# Designing a minibinder against a bacterial methylated-DNA–[protein]-cysteine S-methyltransferase

The target was methylated-DNA–[protein]-cysteine S-methyltransferase from a bacterium.

Target sequence: MKQSLVAQPVDYLFFPTSLGWVTVIDGQSALQGILLGKSRASLEKELLSVRPAARLRESPRLVAARGQILEYLEGRRQAFQLELDFSFLSPFQQEVYGQLMLVPYGATISYGGLAARTGRPRAARAVGRAVAANPFLLAVPCHRVVAADGSLHGFSGGEGISTKRKLLELEGALFG

Starting binder sequence, 64 residues: MSLKLDPREVAAGRVWARVQPSPDGEVTILLRLADGKLVQLVARNRAELRRVVERANEILRESR

Folding the sequences together gives this model.
Amino acid sequence: MKQSLVAQPVDYLFFPTSLGWVTVIDGQSALQGILLGKSRASLEKELLSVRPAARLRESPRLVAARGQILEYLEGRRQAFQLELDFSFLSPFQQEVYGQLMLVPYGATISYGGLAARTGRPRAARAVGRAVAANPFLLAVPCHRVVAADGSLHGFSGGEGISTKRKLLELEGALFG
Amino acid sequence: MSLKLDPREVAAGRVWARVQPSPDGEVTILLRLADGKLVQLVARNRAELRRVVERANEILRESR
């Protein structure tokens, strides 16, 4: 039985980064979101339209997450140690994101390869939709998913494909 | 040393662990807890792995 996240009290914070504004959302016992946008105002408006009970407040979990995200973007961290709340996600989303979190820093996987890892090798289109809906940017590394020919199809945060390219370059995954 | 998962929870599909070594010597441990939380732990090298597995087991015990 799934419960809507809209009714739950959550804390969040915003902070600027080299890629734009990031918000991290704390759902009491684990994170419920990591989002990236161009402006604080538009990102906060979007957050509050979905989560009207959310409160701007620095919890210890949010402070730790902010520190890890900043270290990663500065090239000083390659992996996150965060607790993510997957309970509001569909079983398919949970499997896709769980497999995606096993793709190491600096590596990529194709949409078809990720589909195969979920046990549904013919579901690349559905995998693409799950990847685009990722609520935990960076920690669930959707930027590491590329087309079989290496092309970038899209990215749901920041400045889209331009941000995805920057993340892959940071990780050393786009050379040659 | 080993991850100590509750066998009944594993059989029910509510708890699992996945362990992924990388060529760089890092080891990623991904835990799904019974309450739906997902936790990632990373040992940067083999020397850290014991401590990280002990932390993973503490988290698993606390989530029961």

Every structure and every verdict on binding below was computed from predicted interface quality, and none has been tested by experiment.

## Strands 1 and 2 beside Glu95 and Leu102

The first mutant carried R18L, on strand 1 of the binder, and its predicted affinity was lower than that of the starting design. Arg18 had formed a salt bridge with the target's Glu95 and had lain against the target's Leu102, both on helices. The model could not place Leu18 reliably, so its contacts are unknown. Leucine has no charge to offer Glu95, which probably explains the loss. The starting design remained the current lead.

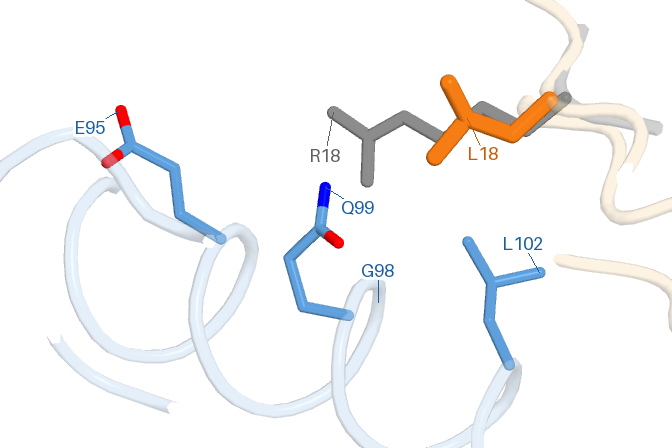
Close-up of R18L, with the old side chain in gray, the new one in orange and the target's Glu95, Gly98, Gln99 and Leu102 in blue. Each close-up shows one of several predicted models, with close polar atoms joined by dashes; some don't hold up in repeat predictions, and the text doesn't count them.

R18W also underperformed the current lead in silico. Tryptophan is large and aromatic and might have been expected to cover the target's Leu102, but its position was not predicted with confidence. Like leucine, it cannot replace the positive charge that Arg18 set against Glu95, and that is the likeliest reason for the result. The lead was unchanged.

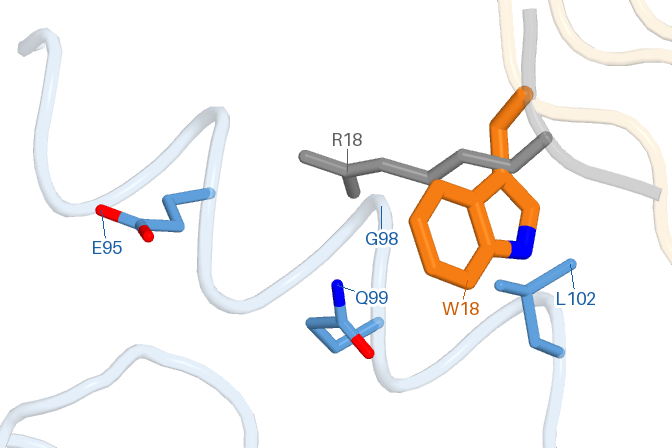
Close-up of R18W with the target's Glu95, Gly98, Gln99 and Leu102.

With R18K, predicted affinity was about the same as the lead's. Lys18 kept both of arginine's interactions, the salt bridge with Glu95 and the contact with Leu102 of the target. The result suggests that a long, positively charged side chain suits this spot whether it ends in a guanidinium or an amine. With nothing gained, Arg18 was retained.

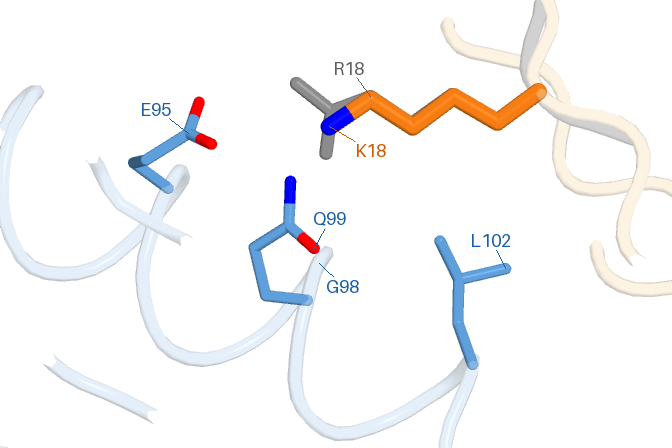
Close-up of R18K with the target's Glu95, Gly98, Gln99 and Leu102.

T28I, on the neighboring strand 2, left predicted binding essentially level with the lead. Thr28 had only grazed the target's Leu102, whereas Ile28 rested against both Leu102 and Pro104. Elsewhere, the side chain of the binder's Gln40 exchanged a hydrogen bond to the backbone of the target's Phe80 for one to the backbone of Met101. The extra nonpolar contact may have been offset by that rearrangement, though the contacts do not settle it. Thr28 stayed in the lead.

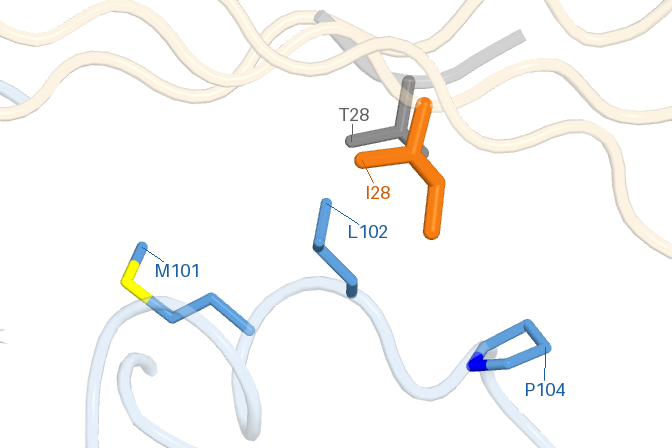
Close-up of T28I with the target's Met101, Leu102 and Pro104.

The R18D mutant was less likely to bind than the lead, by the model. This mutation reversed the charge at position 18, placing an acidic residue where arginine had paired with the target's acidic Glu95. No dependable position was predicted for Asp18, but repulsion between like charges is a reasonable inference. The starting design was still the current lead.

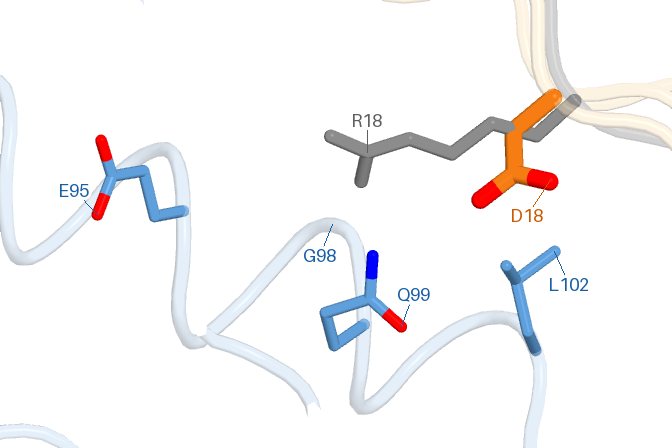
Close-up of R18D with the target's Glu95, Gly98, Gln99 and Leu102.

## Strand 3 and helix 2 along the Phe80–Ser87 loop

L38Y, on strand 3, outperformed the lead in silico and became the new current lead. Leu38 had paired backbone to backbone with the target's Leu84 while its side chain touched Phe86 and Met101. Tyr38 kept the backbone pairing and the contact with Phe86, but met Gly98 instead of Met101. Tyrosine's combination of an aromatic ring and a polar hydroxyl may suit this site. The cause is uncertain, however, because other contacts moved too: Thr28 now lay against the target's Leu102, Gln40 bonded to the backbone of Met101 rather than Phe80 and no longer packed against Met101, and Val42 lost a backbone hydrogen bond to Gln81.

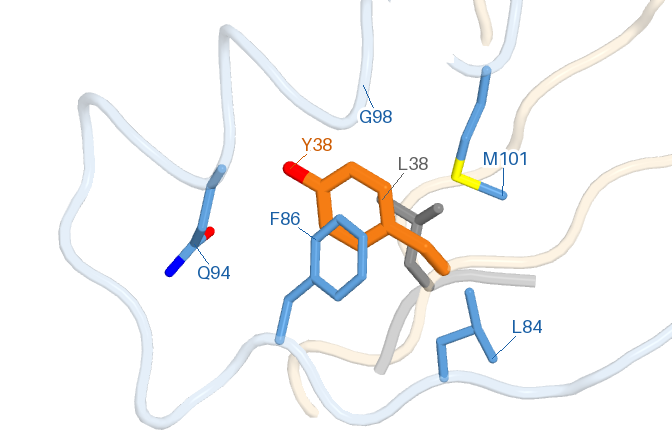
Close-up of L38Y with the target's Leu84, Phe86, Gln94, Gly98 and Met101.

R55E, on helix 2 of the binder, gave higher predicted affinity, and it too was carried forward. Arg55 had made only marginal contact with Gln81 in the target's loop, while Glu55 formed a hydrogen bond with it. Either that new bond or the removal of arginine's positive charge could account for the improvement, and this mutant alone could not separate the two.

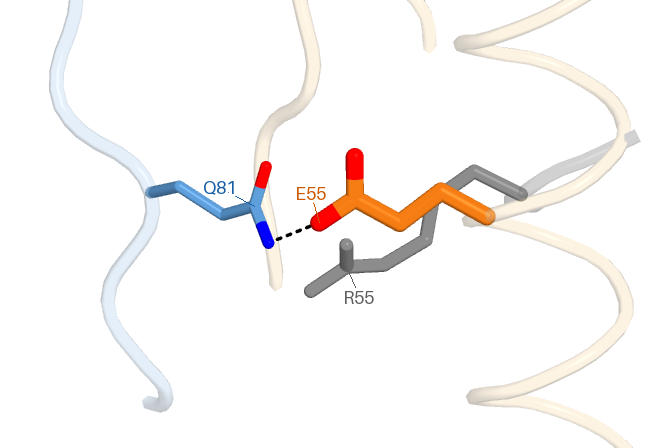
Close-up of R55E with the target's Gln81.

L41D, back on strand 3, made the design far less likely to bind, by the model. Leu41 had packed against the target's Gln81. Aspartate is smaller and charged, so it is a poor substitute for a nonpolar side chain in that role, which is the probable reason for the drop. Its own contacts could not be assigned with confidence. The lead kept Leu41.

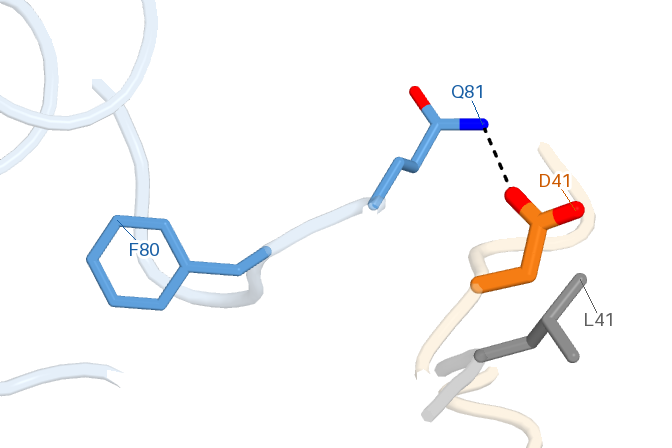
Close-up of L41D with the target's Phe80 and Gln81.

G36V, at the beginning of the strand 3 contact, greatly outperformed the lead in silico and replaced it. Gly36 had offered only its backbone, hydrogen-bonded to the backbone of the target's Phe86. Val36 preserved that pairing and added side-chain contact with Phe86 and Ser87. Having a nonpolar side chain here, where glycine has none, plausibly helped. The binder's Lys37 stopped packing against the target's Glu83, evidently without serious cost.

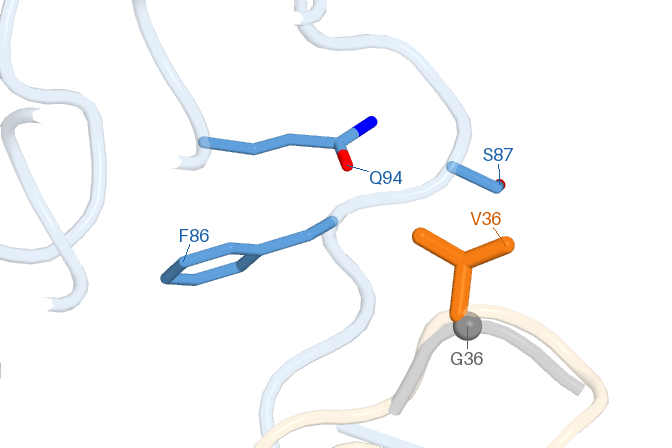
Close-up of G36V with the target's Phe86, Ser87 and Gln94.

The K37E mutant had far lower predicted affinity than this lead. Lys37 had formed a salt bridge with the target's Glu83 and had lain against Ala30. Glutamate reversed the charge, so the favorable pairing with Glu83 would be expected to turn into repulsion. The model gave no trustworthy placement for the new side chain, so this rests on charge alone. Lys37 was kept.

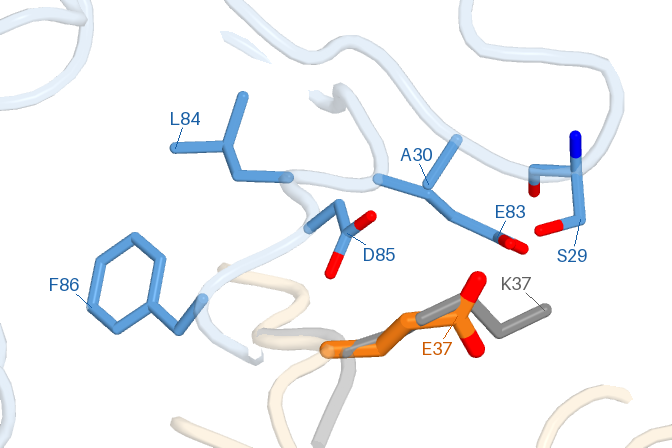
Close-up of K37E, laid onto the earlier design's pose, with the target's Ser29, Ala30, Glu83, Leu84, Asp85 and Phe86.

## The middle of strand 3, and helix 2 again

Q40N underperformed the lead by a wide margin in silico. The side chain of Gln40 had been hydrogen-bonded to the backbone of the target's Met101. Asn40 bonded instead to the backbones of Phe80 and Leu82, on the loop. Asparagine carries the same amide on a shorter side chain, so it may have been unable to keep the link to Met101. The bonds it did form were no sign of better binding, and Gln40 stayed.

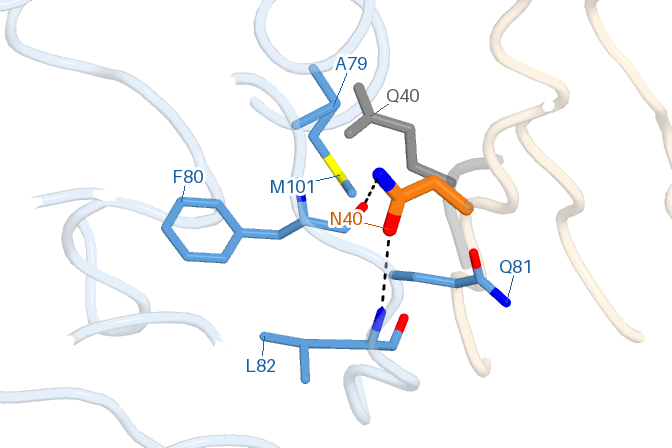
Close-up of Q40N with the target's Ala79, Phe80, Gln81, Leu82 and Met101.

Y38P sharply reduced predicted affinity, and the lead stood. Tyr38 had paired through its backbone with the target's Leu84 and had set its side chain against Phe86 and Gly98. Proline lacks the backbone N–H found in other residues and fits poorly within a strand, so disruption of the pairing is the likely explanation. Its contacts could not be modelled with confidence.

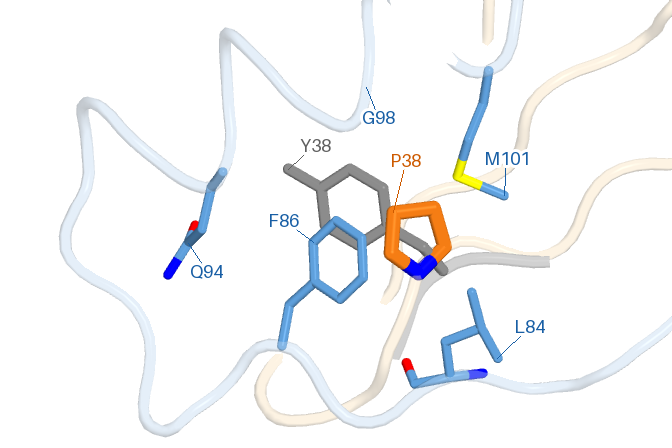
Close-up of Y38P, laid onto the earlier design's pose, with the target's Leu84, Phe86, Gln94, Gly98 and Met101.

E55T, on helix 2, made no appreciable difference to predicted affinity. The hydrogen bond between Glu55 and the target's Gln81 disappeared, leaving Thr55 in only slight contact with that residue. Since losing the bond cost nothing, the earlier gain from R55E more likely came from removing arginine than from the bond itself. Glu55 remained in the lead.

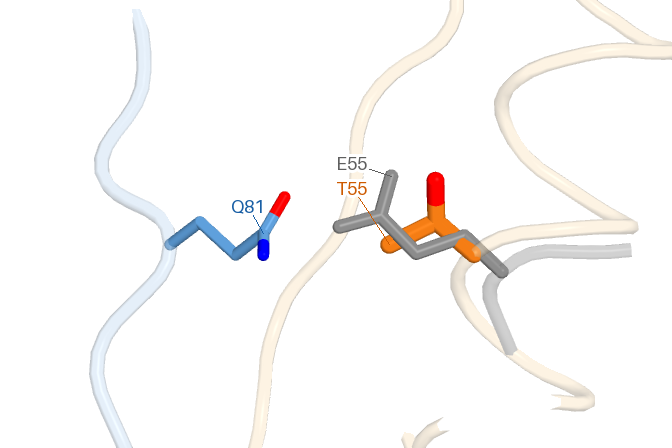
Close-up of E55T with the target's Gln81.

Y38W made binding much less likely, by the model, although its contacts looked sound. Trp38 retained the backbone pairing with the target's Leu84 and the packing against Phe86 and Gly98, and it also reached Gln94. These contacts do not explain the decline. Tryptophan's greater bulk may have been a poor fit, but that is only a guess. The lead kept Tyr38.

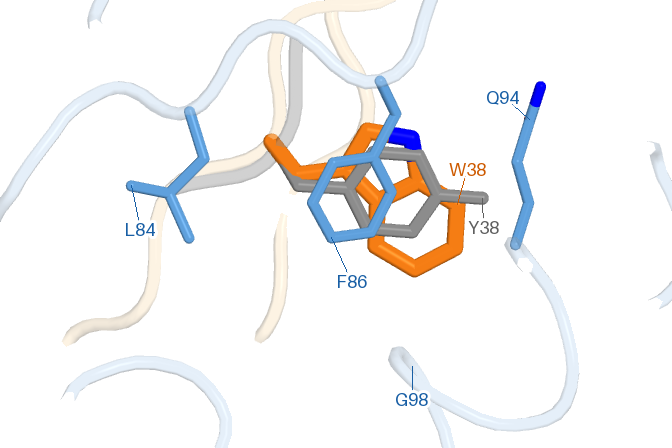
Close-up of Y38W with the target's Leu84, Phe86, Gln94 and Gly98.

Q40F also gave far lower predicted affinity than the lead. Phenylalanine cannot form the side-chain hydrogen bond that Gln40 made to the backbone of the target's Met101, and the loss of that polar group is the simplest explanation. Where the ring would sit was not resolved with confidence. Gln40 was retained.

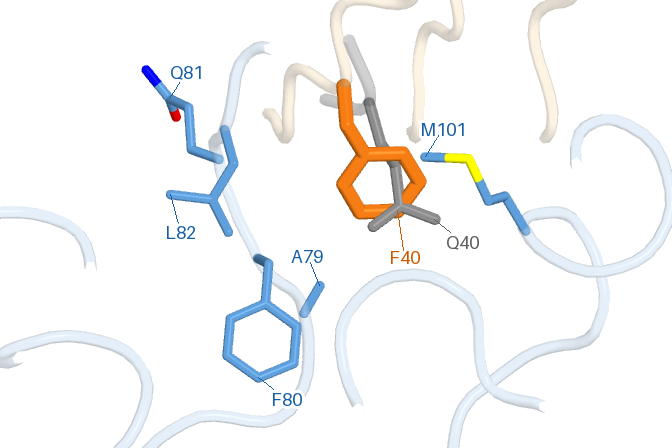
Close-up of Q40F with the target's Ala79, Phe80, Gln81, Leu82 and Met101.

## Strand 2 and the start of strand 3

R32N, on strand 2, lowered predicted affinity. Arg32 had been hydrogen-bonded to the target's Gln94 in the starting design, but in the current lead it only brushed that residue. Asn32, shorter and uncharged, made no lasting contact with the target. Losing so slight a contact explains the result only in part, and the lead stayed as it was.

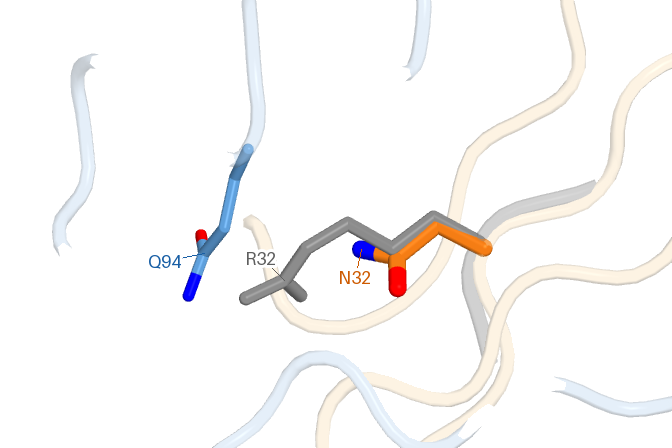
Close-up of R32N with the target's Gln94.

T28A underperformed the lead severely in silico. Thr28 had by now settled against the target's Leu102, and the smaller Ala28 scarcely reached it. The lost contact is a reasonable explanation, although the drop was large for so small a change. Thr28 was kept.

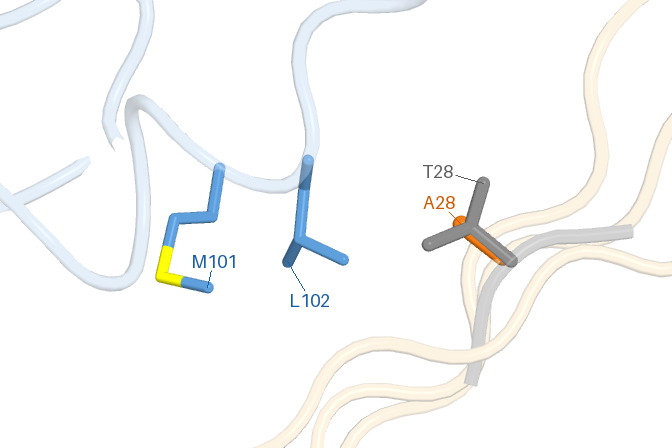
Close-up of T28A with the target's Met101 and Leu102.

V36A left predicted affinity about where it was. Ala36 maintained the backbone pairing with the target's Phe86 and the side-chain contact with Phe86 and Ser87, while the binder's Tyr38 lost its contact with Gly98. Even a small nonpolar side chain therefore seemed sufficient at this position. The lead, with Val36, was not replaced.

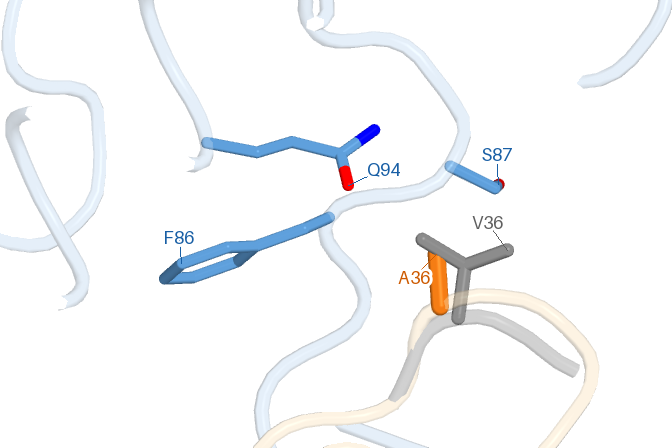
Close-up of V36A with the target's Phe86, Ser87 and Gln94.

The best design overall was thus the starting sequence with L38Y + R55E + G36V, and its predicted affinity was far higher than that of the start.

Final binder sequence: MSLKLDPREVAAGRVWARVQPSPDGEVTILLRLADVKYVQLVARNRAELRRVVEEANEILRESR

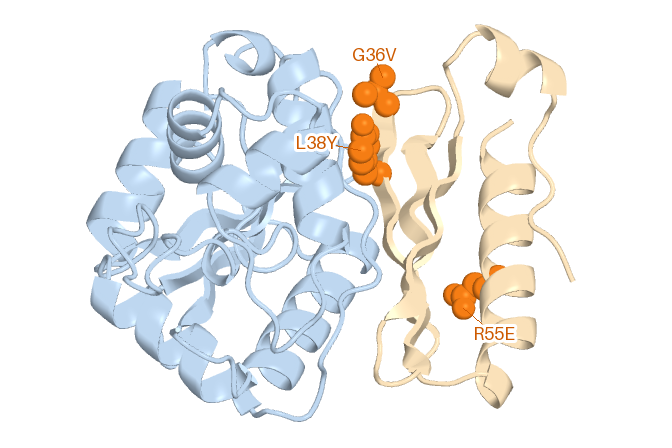
The whole final complex, with the target in pale blue, the binder in pale orange and the side chains that differ from the start as orange spheres.

## What this target wants from a binder

The predictions favored a binder whose strand 3 pairs with the target's loop at Leu84 and Phe86 while strands 1 and 2 cover the helices around Glu95 and Leu102.

Charge mattered at two positions. Position 18 favored arginine or lysine opposite Glu95, and leucine, tryptophan and aspartate all did worse. Position 37 favored lysine opposite Glu83, and glutamate should be avoided there.

Along strand 3, position 36 favored a small nonpolar side chain, valine or alanine, over glycine. Position 38 favored tyrosine over leucine, tryptophan and proline, though the contacts do not show why tryptophan failed. Position 40 favored glutamine, and neither a shorter amide nor an aromatic ring replaced it. Position 41 favored leucine over aspartate.

On strand 2, position 28 needed enough bulk to reach Leu102. Threonine served, isoleucine matched it in the starting design, and alanine fell short. Arginine was better than asparagine at position 32, for reasons that remain unclear. Leu30, which packed on Gly98, Met101 and Leu102, was never varied, so its importance is only presumed. On helix 2, position 55 accepted glutamate or threonine, and arginine is best avoided.

A final caution concerns reading contacts too literally: Q40N and Y38W both formed plausible new ones and were still predicted to bind far less well.